The target is an archaeal adenosylmethionine decarboxylase.

Target sequence: MNGQHFILDAVCGTEERAKLDDEKLMQKVLSELPDVIKMNKLAAPFIVRGAEHNPGLTGVAIIETSNIVLHTFTETGKFSLDIFSVRQIDEEKVLEYMREKFNFKILRRNMFERL

Starting minibinder: GSSESVDELLREVLEKMAQLRERYGDDPYYQFAVEQFSTRLAYALVGLQRGDERARQSARSALASLSDFLDEVERELEARS

Backbone model:
């Protein structure tokens, strides 16, 4: 059926900054989010550090015919989440999961139907 | 240049995607292109779990190709705007 693209942009307080730089936490999030959206994982996530002018982490979940990308920005306390799914995404379960991991304010959230 | 390792190429690809999303996220062409990107990214990276040099070279090649694809997507989006 039709898939969706979910976008979440958020900002955390200063108390959360260490989490935004924590590679083990990002690996956990990208390993667990596929289960939340009921997609099959193909491999462990890949995580890289951002360039010197944009410090933070960037990671991608490796899932079948879909992907999840998470960017964190440690200087501003922000993160951006993209979920590209071949199925409908349970937005509230994604938000519930992210609230378990981070304390944040939502800056933007959008759900797009994929063509 | 700086696009030689898998990690560097992956960072480049993901940063380009984030920039396109920021500027063109509501454009239907971007939405269509992102579906192609999603599929190609997943398959470019799945082989790395084998850990051998052929898989690494294949992933580098695929990520470089994705980087070029995103450049083409950006050019098309600019022409449409």
């Amino acid at each position: 059926m039709n898939g969706q693209h979910f976008i979440l942009d958020a900002v955390c307080g200063t108390e959360e900054r260490a989490k935004l730089d924590d590679e083990k936490l990002m690996q956990k999030v990208l390993s667990e989010l596929p289960d939340v959206i009921k997609m099959n994982k193909l491999a462990a996530p890949f995580i890289v550090r951002g360039a010197e002018h944009n410090p933070g982490l960037t990671g991608v979940a490796i899932i079948e015919t879909s992907n999840i990308v998470l960017h964190t920005f440690t200087e501003t306390g922000k993160f951006s989440l993209d979920i590209f799914s071949v199925r409908q995404i349970d937005e509230e379960k994604v938000l519930e999961y992210m609230r378990e991991k981070f304390n944040f304010k939502i800056l933007r959230r959008n759900m797009f139907e994929r063509l | 240049g700086s696009s030689e390792s898998v990690d560097e190429l992956l960072r480049e690809v993901l940063e380009k995607m984030a920039q396109l999303r920021e500027r063109y996220g509501d454009d239907p062409y971007y939405q269509f292109a992102v579906e192609q990107f999603s599929t190609r990214l997943a398959y470019a990276l799945v082989g790395l779990q084998r850990g051998d040099e052929r898989a690494r070279q294949s992933a580098r090649s695929a990520l470089a190709s994705l980087s070029d694809f995103l450049d083409e997507v950006e050019r098309e989006l600019e022409a449409r705007s």

All structures and outcomes below are computed predictions, and none has been tested in the lab.

## Variant 1: Leu45 and Gln49

The binder's second helix takes tyrosine in place of Leu45, which lies against the target's Val60 and Ile62, and asparagine in place of Gln49, which meets target Ala43. Predicted affinity falls, and the starting design remains the parent, the best so far. The variant has no reliable placement on the target. Tyrosine may crowd the aliphatic patch, or asparagine may be too short.

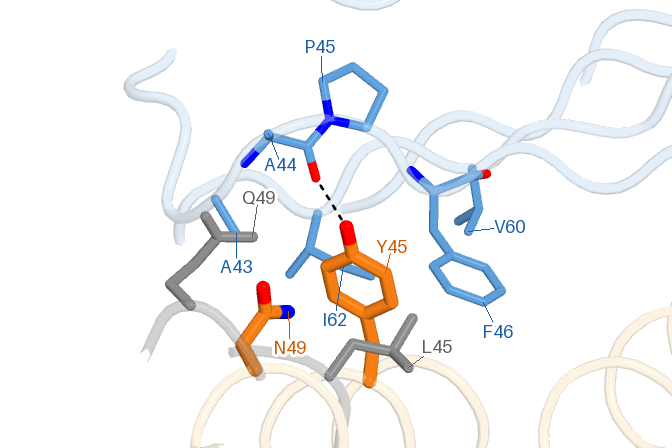
Tyr45 and Asn49 near target Ala43, Val60 and Ile62, with old side chains gray, new ones orange and target residues blue. Throughout, dashed lines are the polar contacts of just the one model drawn; the text follows the consensus of the predictions, so the two can differ.

## Variant 2: Ala42

Threonine goes in place of Ala42, a second-helix residue that only grazes the target's Ile62 and Ser66. Modelled binding is enhanced, and this becomes the parent. Thr42 hydrogen-bonds to target Asn67 and the backbone of Ser66, so its hydroxyl probably satisfies polar groups that alanine leaves unused.

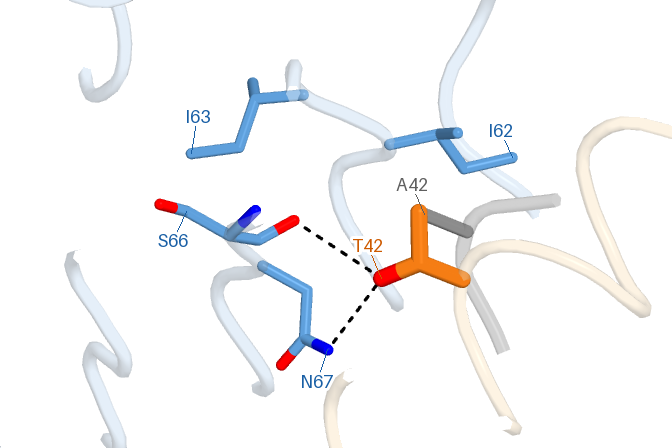
Threonine in place of Ala42, beside target Ser66 and Asn67.

## Variant 3: Leu10 and Met17

The first helix gets glutamine in place of Leu10, which touches target Phe46, and phenylalanine in place of Met17, which touches target Asp82 and Phe84. In silico, this looks like a downgrade, and both changes are dropped. No dependable complex emerges. A polar amide may suit Phe46 poorly, or a rigid ring may not fit where flexible methionine does.

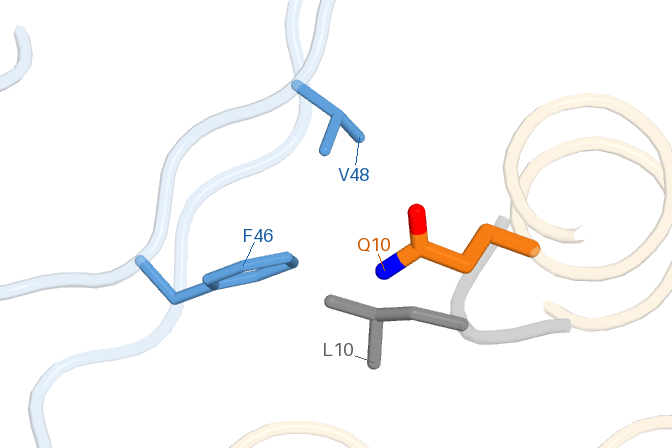
Glutamine in place of Leu10, near target Phe46 and Val48.

## Variant 4: Leu41

Histidine stands in place of Leu41, which brushes target Val60 from the second helix. The change appears to impair predicted binding and is discarded. The binder's position becomes uncertain, so contacts offer no explanation. Leucine may help hold the binder's own helices together.

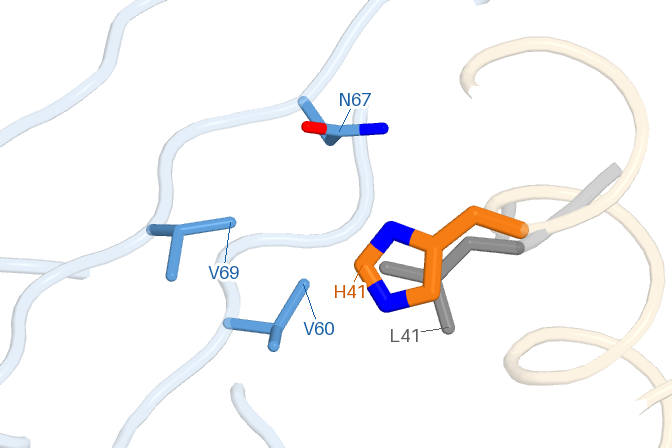
Histidine in place of Leu41, overlaid on the parent's pose near target Val60, Asn67 and Val69.

## Variant 5: Val46

Next comes phenylalanine in place of Val46, a second-helix residue in faint contact with the target's Leu42 and Ile62. Predicted affinity is about level, and the parent stays. The ring settles against Leu42 and the binder shifts. Its Asp26 gains a salt bridge to target Arg108 while its Val34 leaves target Phe84, among other trades that may cancel.

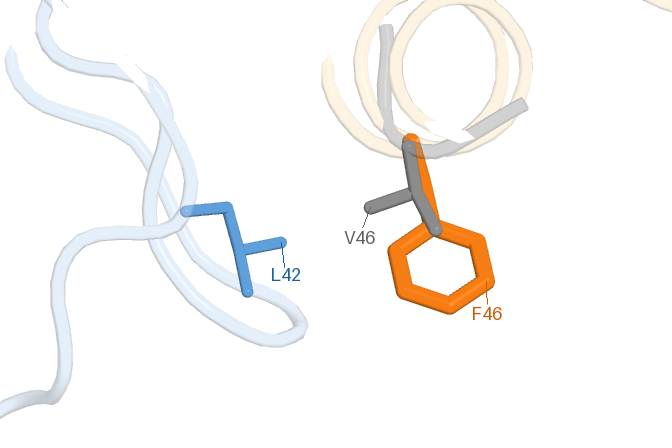
Phenylalanine in place of Val46 beside target Leu42, with the parent overlaid on the new pose.

## Variant 6: Glu35

This variant has tyrosine in place of Glu35, which forms a salt bridge from the second helix to target Arg114. Computed binding is essentially preserved, and the change is not kept. Tyr35 rests on target Phe84 instead, apparently exchanging a charge pair for an aromatic contact of similar worth.

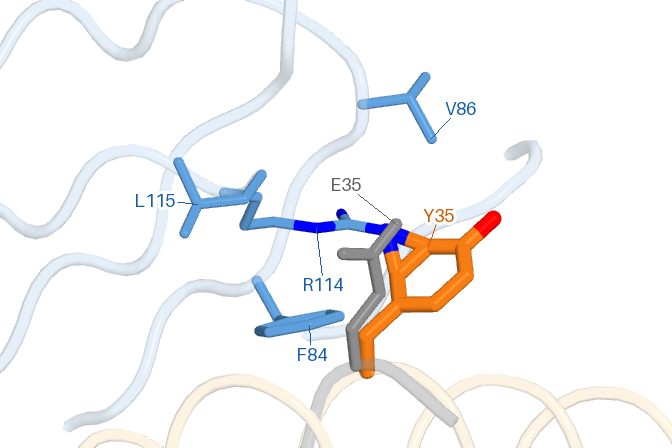
Tyrosine in place of Glu35, with target Phe84 and Arg114.

## Variant 7: Gln19 and Gln49

Aspartate goes in place of Gln19, a first-helix residue with no lasting target contact, and tyrosine in place of Gln49, next to target Ala43. Checked in silico, the pair looks like an upgrade, and both carry forward. Asp19 also stays clear of the target, while Tyr49 spans Ala43 and Ile62. That wider hydrophobic contact is the likelier cause, though this variant cannot separate the two.

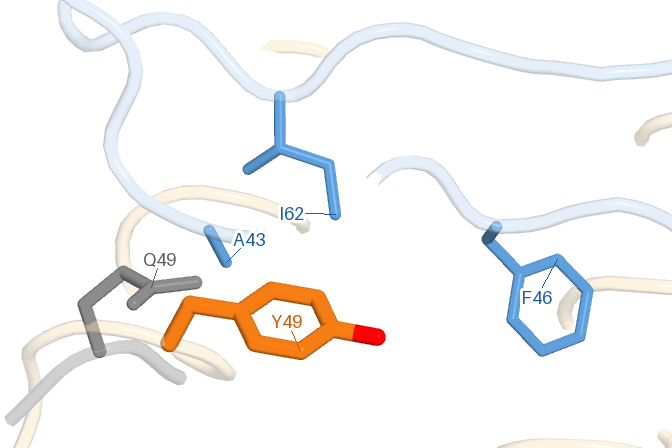
Tyrosine in place of Gln49 by target Ala43 and Ile62, with the previous parent overlaid on the new pose.

## Variant 8: Asp7

Early in the first helix, glutamate goes in place of Asp7, which leans on target Phe46. This appears to have little effect on predicted binding, so aspartate stays. Glu7 touches the same ring with the same charge, and its extra length finds no new partner.

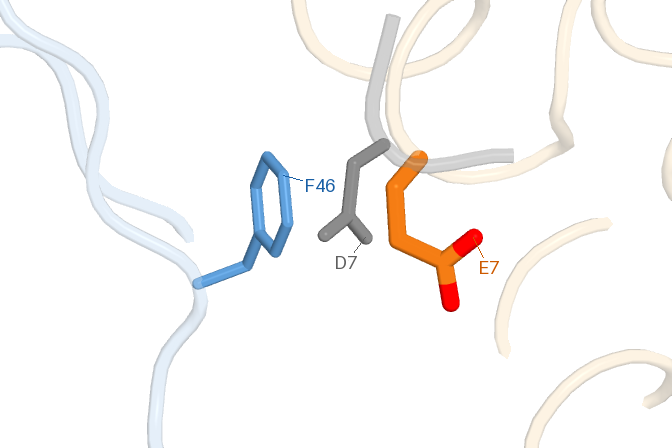
Glutamate in place of Asp7, beside target Phe46.

## Variant 9: Arg21 and Glu35

Here the binder has glycine in place of Arg21 and lysine in place of Glu35. From the first helix, Arg21 forms salt bridges with the target's Asp9 and Asp82 and a hydrogen bond to the Leu81 backbone. Glu35 pairs with target Arg114.

Predicted affinity drops sharply, and the parent stands. Gly21 holds no steady contact, and Lys35 moves to target Phe112. Since tyrosine is tolerated at 35, the missing arginine is the main suspect, although the charge reversal could contribute.

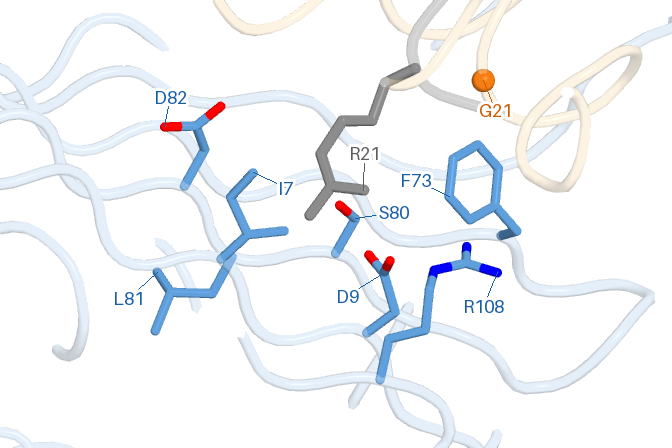
Glycine in place of Arg21, with target Asp9, Leu81 and Asp82.

## Variant 10: Gln31

The second helix receives isoleucine in place of Gln31, which touches target Phe112. Modelled binding is about the same, and glutamine is retained. Ile31 reaches target Ile7 as well, but the binder's Glu35 loses its salt bridge to target Arg114, perhaps offsetting the added hydrophobic contact.

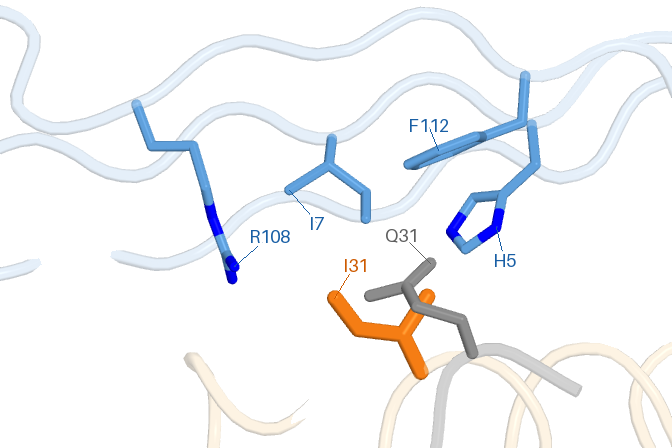
Isoleucine in place of Gln31, near target Ile7 and Phe112.

## Variant 11: Ser38

Glutamine goes in place of Ser38, in mid second helix, which touches target Phe84 and hydrogen-bonds to Asn67 through the backbone. In silico this looks like an upgrade, making it the new parent. Gln38 keeps both interactions and adds a side-chain hydrogen bond to Asn67, while binder Thr39 meets Phe84. These gains seem to outweigh contacts lost with target Arg114 and Val60.

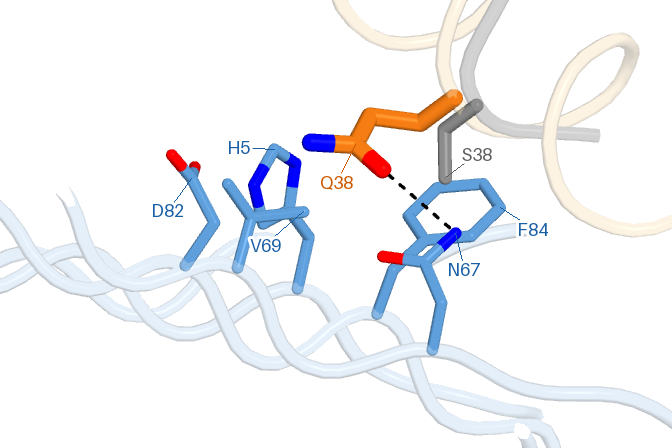
Glutamine in place of Ser38, with target Asn67 and Phe84.

## Variant 12: Gln38 and Arg50

This variant puts glutamate in place of Gln38, the partner of target Asn67, and aspartate in place of Arg50, which pairs with target Glu64 from the end of the second helix. The changes appear to impair predicted binding, and neither is kept. Glu38 loses the hydrogen bonds to Asn67 and sits near the like-charged target Asp82, while Asp50 gives up the salt bridge. Either acid could be responsible.

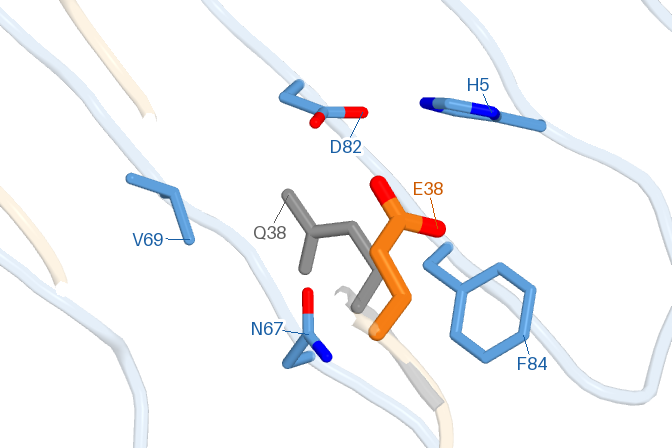
Glutamate in place of Gln38, near target Asn67, Asp82 and Phe84.

## Variant 13: Glu22 and Gly25

Arginine goes in place of Glu22, which touches target Phe73 from the first helix, and proline in place of Gly25, a loop residue whose backbone hydrogen-bonds to target Arg108. Predicted affinity rises, and both changes join the parent.

Arg22 keeps Phe73 and adds a hydrogen bond to target Asn54. Pro25 preserves the backbone bond and may stiffen the loop, and binder Glu35 gains a hydrogen bond to target His5. Either change, or both, could account for the gain.

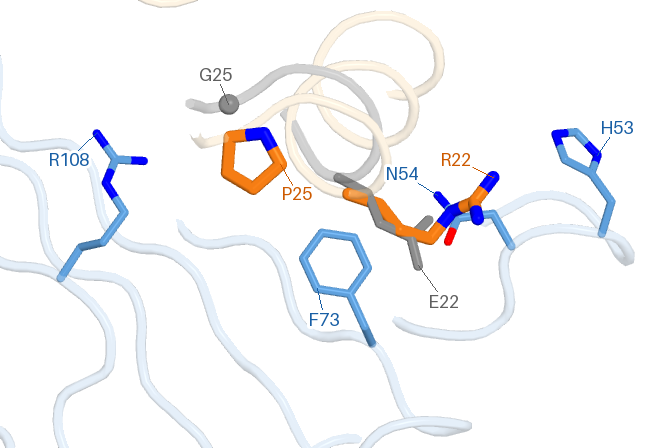
Arginine in place of Glu22 and proline in place of Gly25, with target Asn54, Phe73 and Arg108.

## Variant 14: Leu10 and Arg21

The first helix takes histidine in place of Leu10, against target Phe46, and lysine in place of Arg21, which bridges the target's Asp9 and Asp82. Computed binding is greatly diminished, so the parent is unchanged. The model cannot place this variant with confidence. Lysine keeps the charge but may not span both acids as arginine's broad tip does, and histidine may be too polar for Phe46.

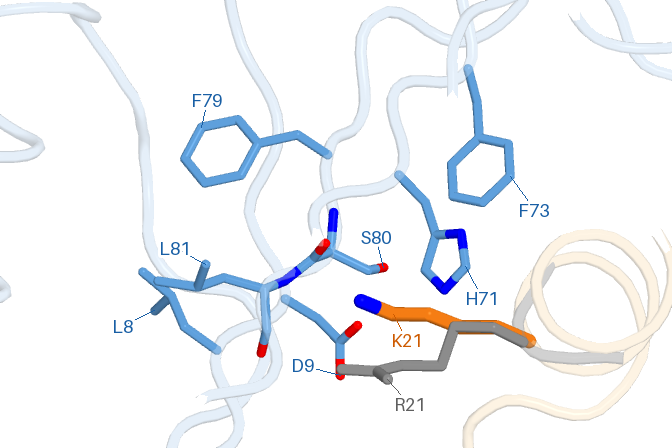
Lysine in place of Arg21, overlaid on the parent's pose near target Asp9, His71 and Ser80.

## Variant 15: Tyr49

Alanine goes in place of Tyr49, the second-helix ring covering target Ala43 and Ile62. In silico, this looks like a major downgrade, and tyrosine stays. Ala49 touches only target Leu42, and the binder's Glu35 and Thr39 lose their holds on target His5 and Phe84. This lone change suggests that the ring steadies much of the helix.

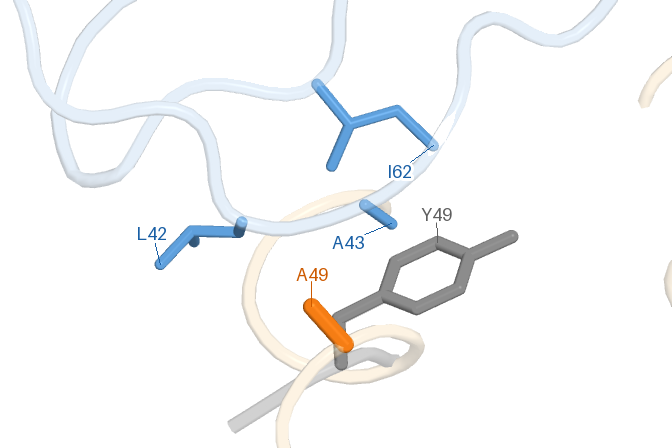
Alanine in place of Tyr49, with target Leu42, Ala43 and Ile62.

## Variant 16: Gln31 and Tyr49

Asparagine goes in place of Gln31, now just skimming target Arg108, and tryptophan in place of Tyr49, over target Ala43 and Ile62. Together they appear to impair predicted binding severely and are set aside.

Asn31 only grazes the target's Ile7 and Phe112. Trp49 keeps Ala43 and hydrogen-bonds to the Leu42 backbone but loses Ile62, and the same His5 and Phe84 contacts vanish as with alanine. The larger ring may fit poorly, though asparagine could share the blame.

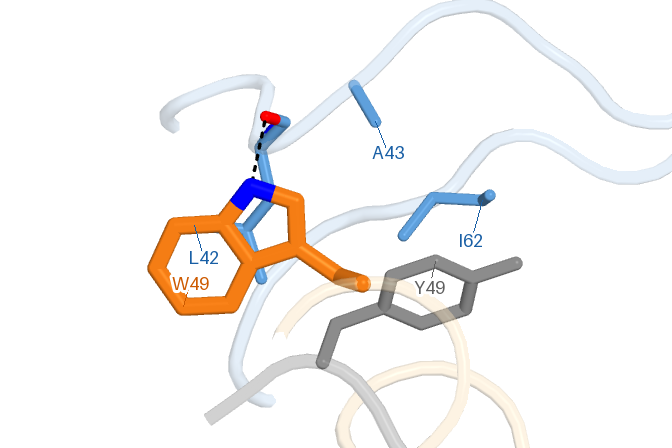
Tryptophan in place of Tyr49, with target Leu42, Ala43 and Ile62.

## What the target favors

The best design is variant 13, predicted to bind far better than the start. It carries Asp19, Arg22, Pro25, Gln38, Thr42 and Tyr49.

Final sequence: GSSESVDELLREVLEKMADLRRRYPDDPYYQFAVEQFQTRLTYALVGLYRGDERARQSARSALASLSDFLDEVERELEARS

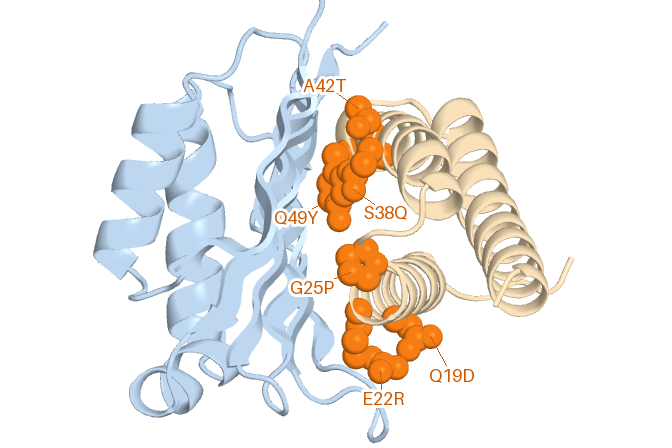
The whole final complex, with the target pale blue, the binder pale orange and the changed side chains as orange spheres.

On the binder's first helix, the predictions favor leucines at 10 and 14 against the hydrophobic strand surface around target Phe46, and arginine at 21 bridging target Asp9 and Asp82. Arg22 and Pro25, favored as a pair, extend the interface to target Asn54 and Arg108.

On the second helix, they favor neutral hydrogen-bonding side chains near target Asn67, with glutamine at 38 and threonine at 42. Leucine at 45 and tyrosine at 49 cover target Ile62. Positions 7, 31, 35 and 46 each tolerate a substitution without predicted gain.

The clearest things to avoid are shrinking binder Tyr49 to alanine and putting histidine at 41. Paired changes also argue, less directly, against replacing Arg21, polar residues at 10, acids at 38 and 50, and tryptophan at 49.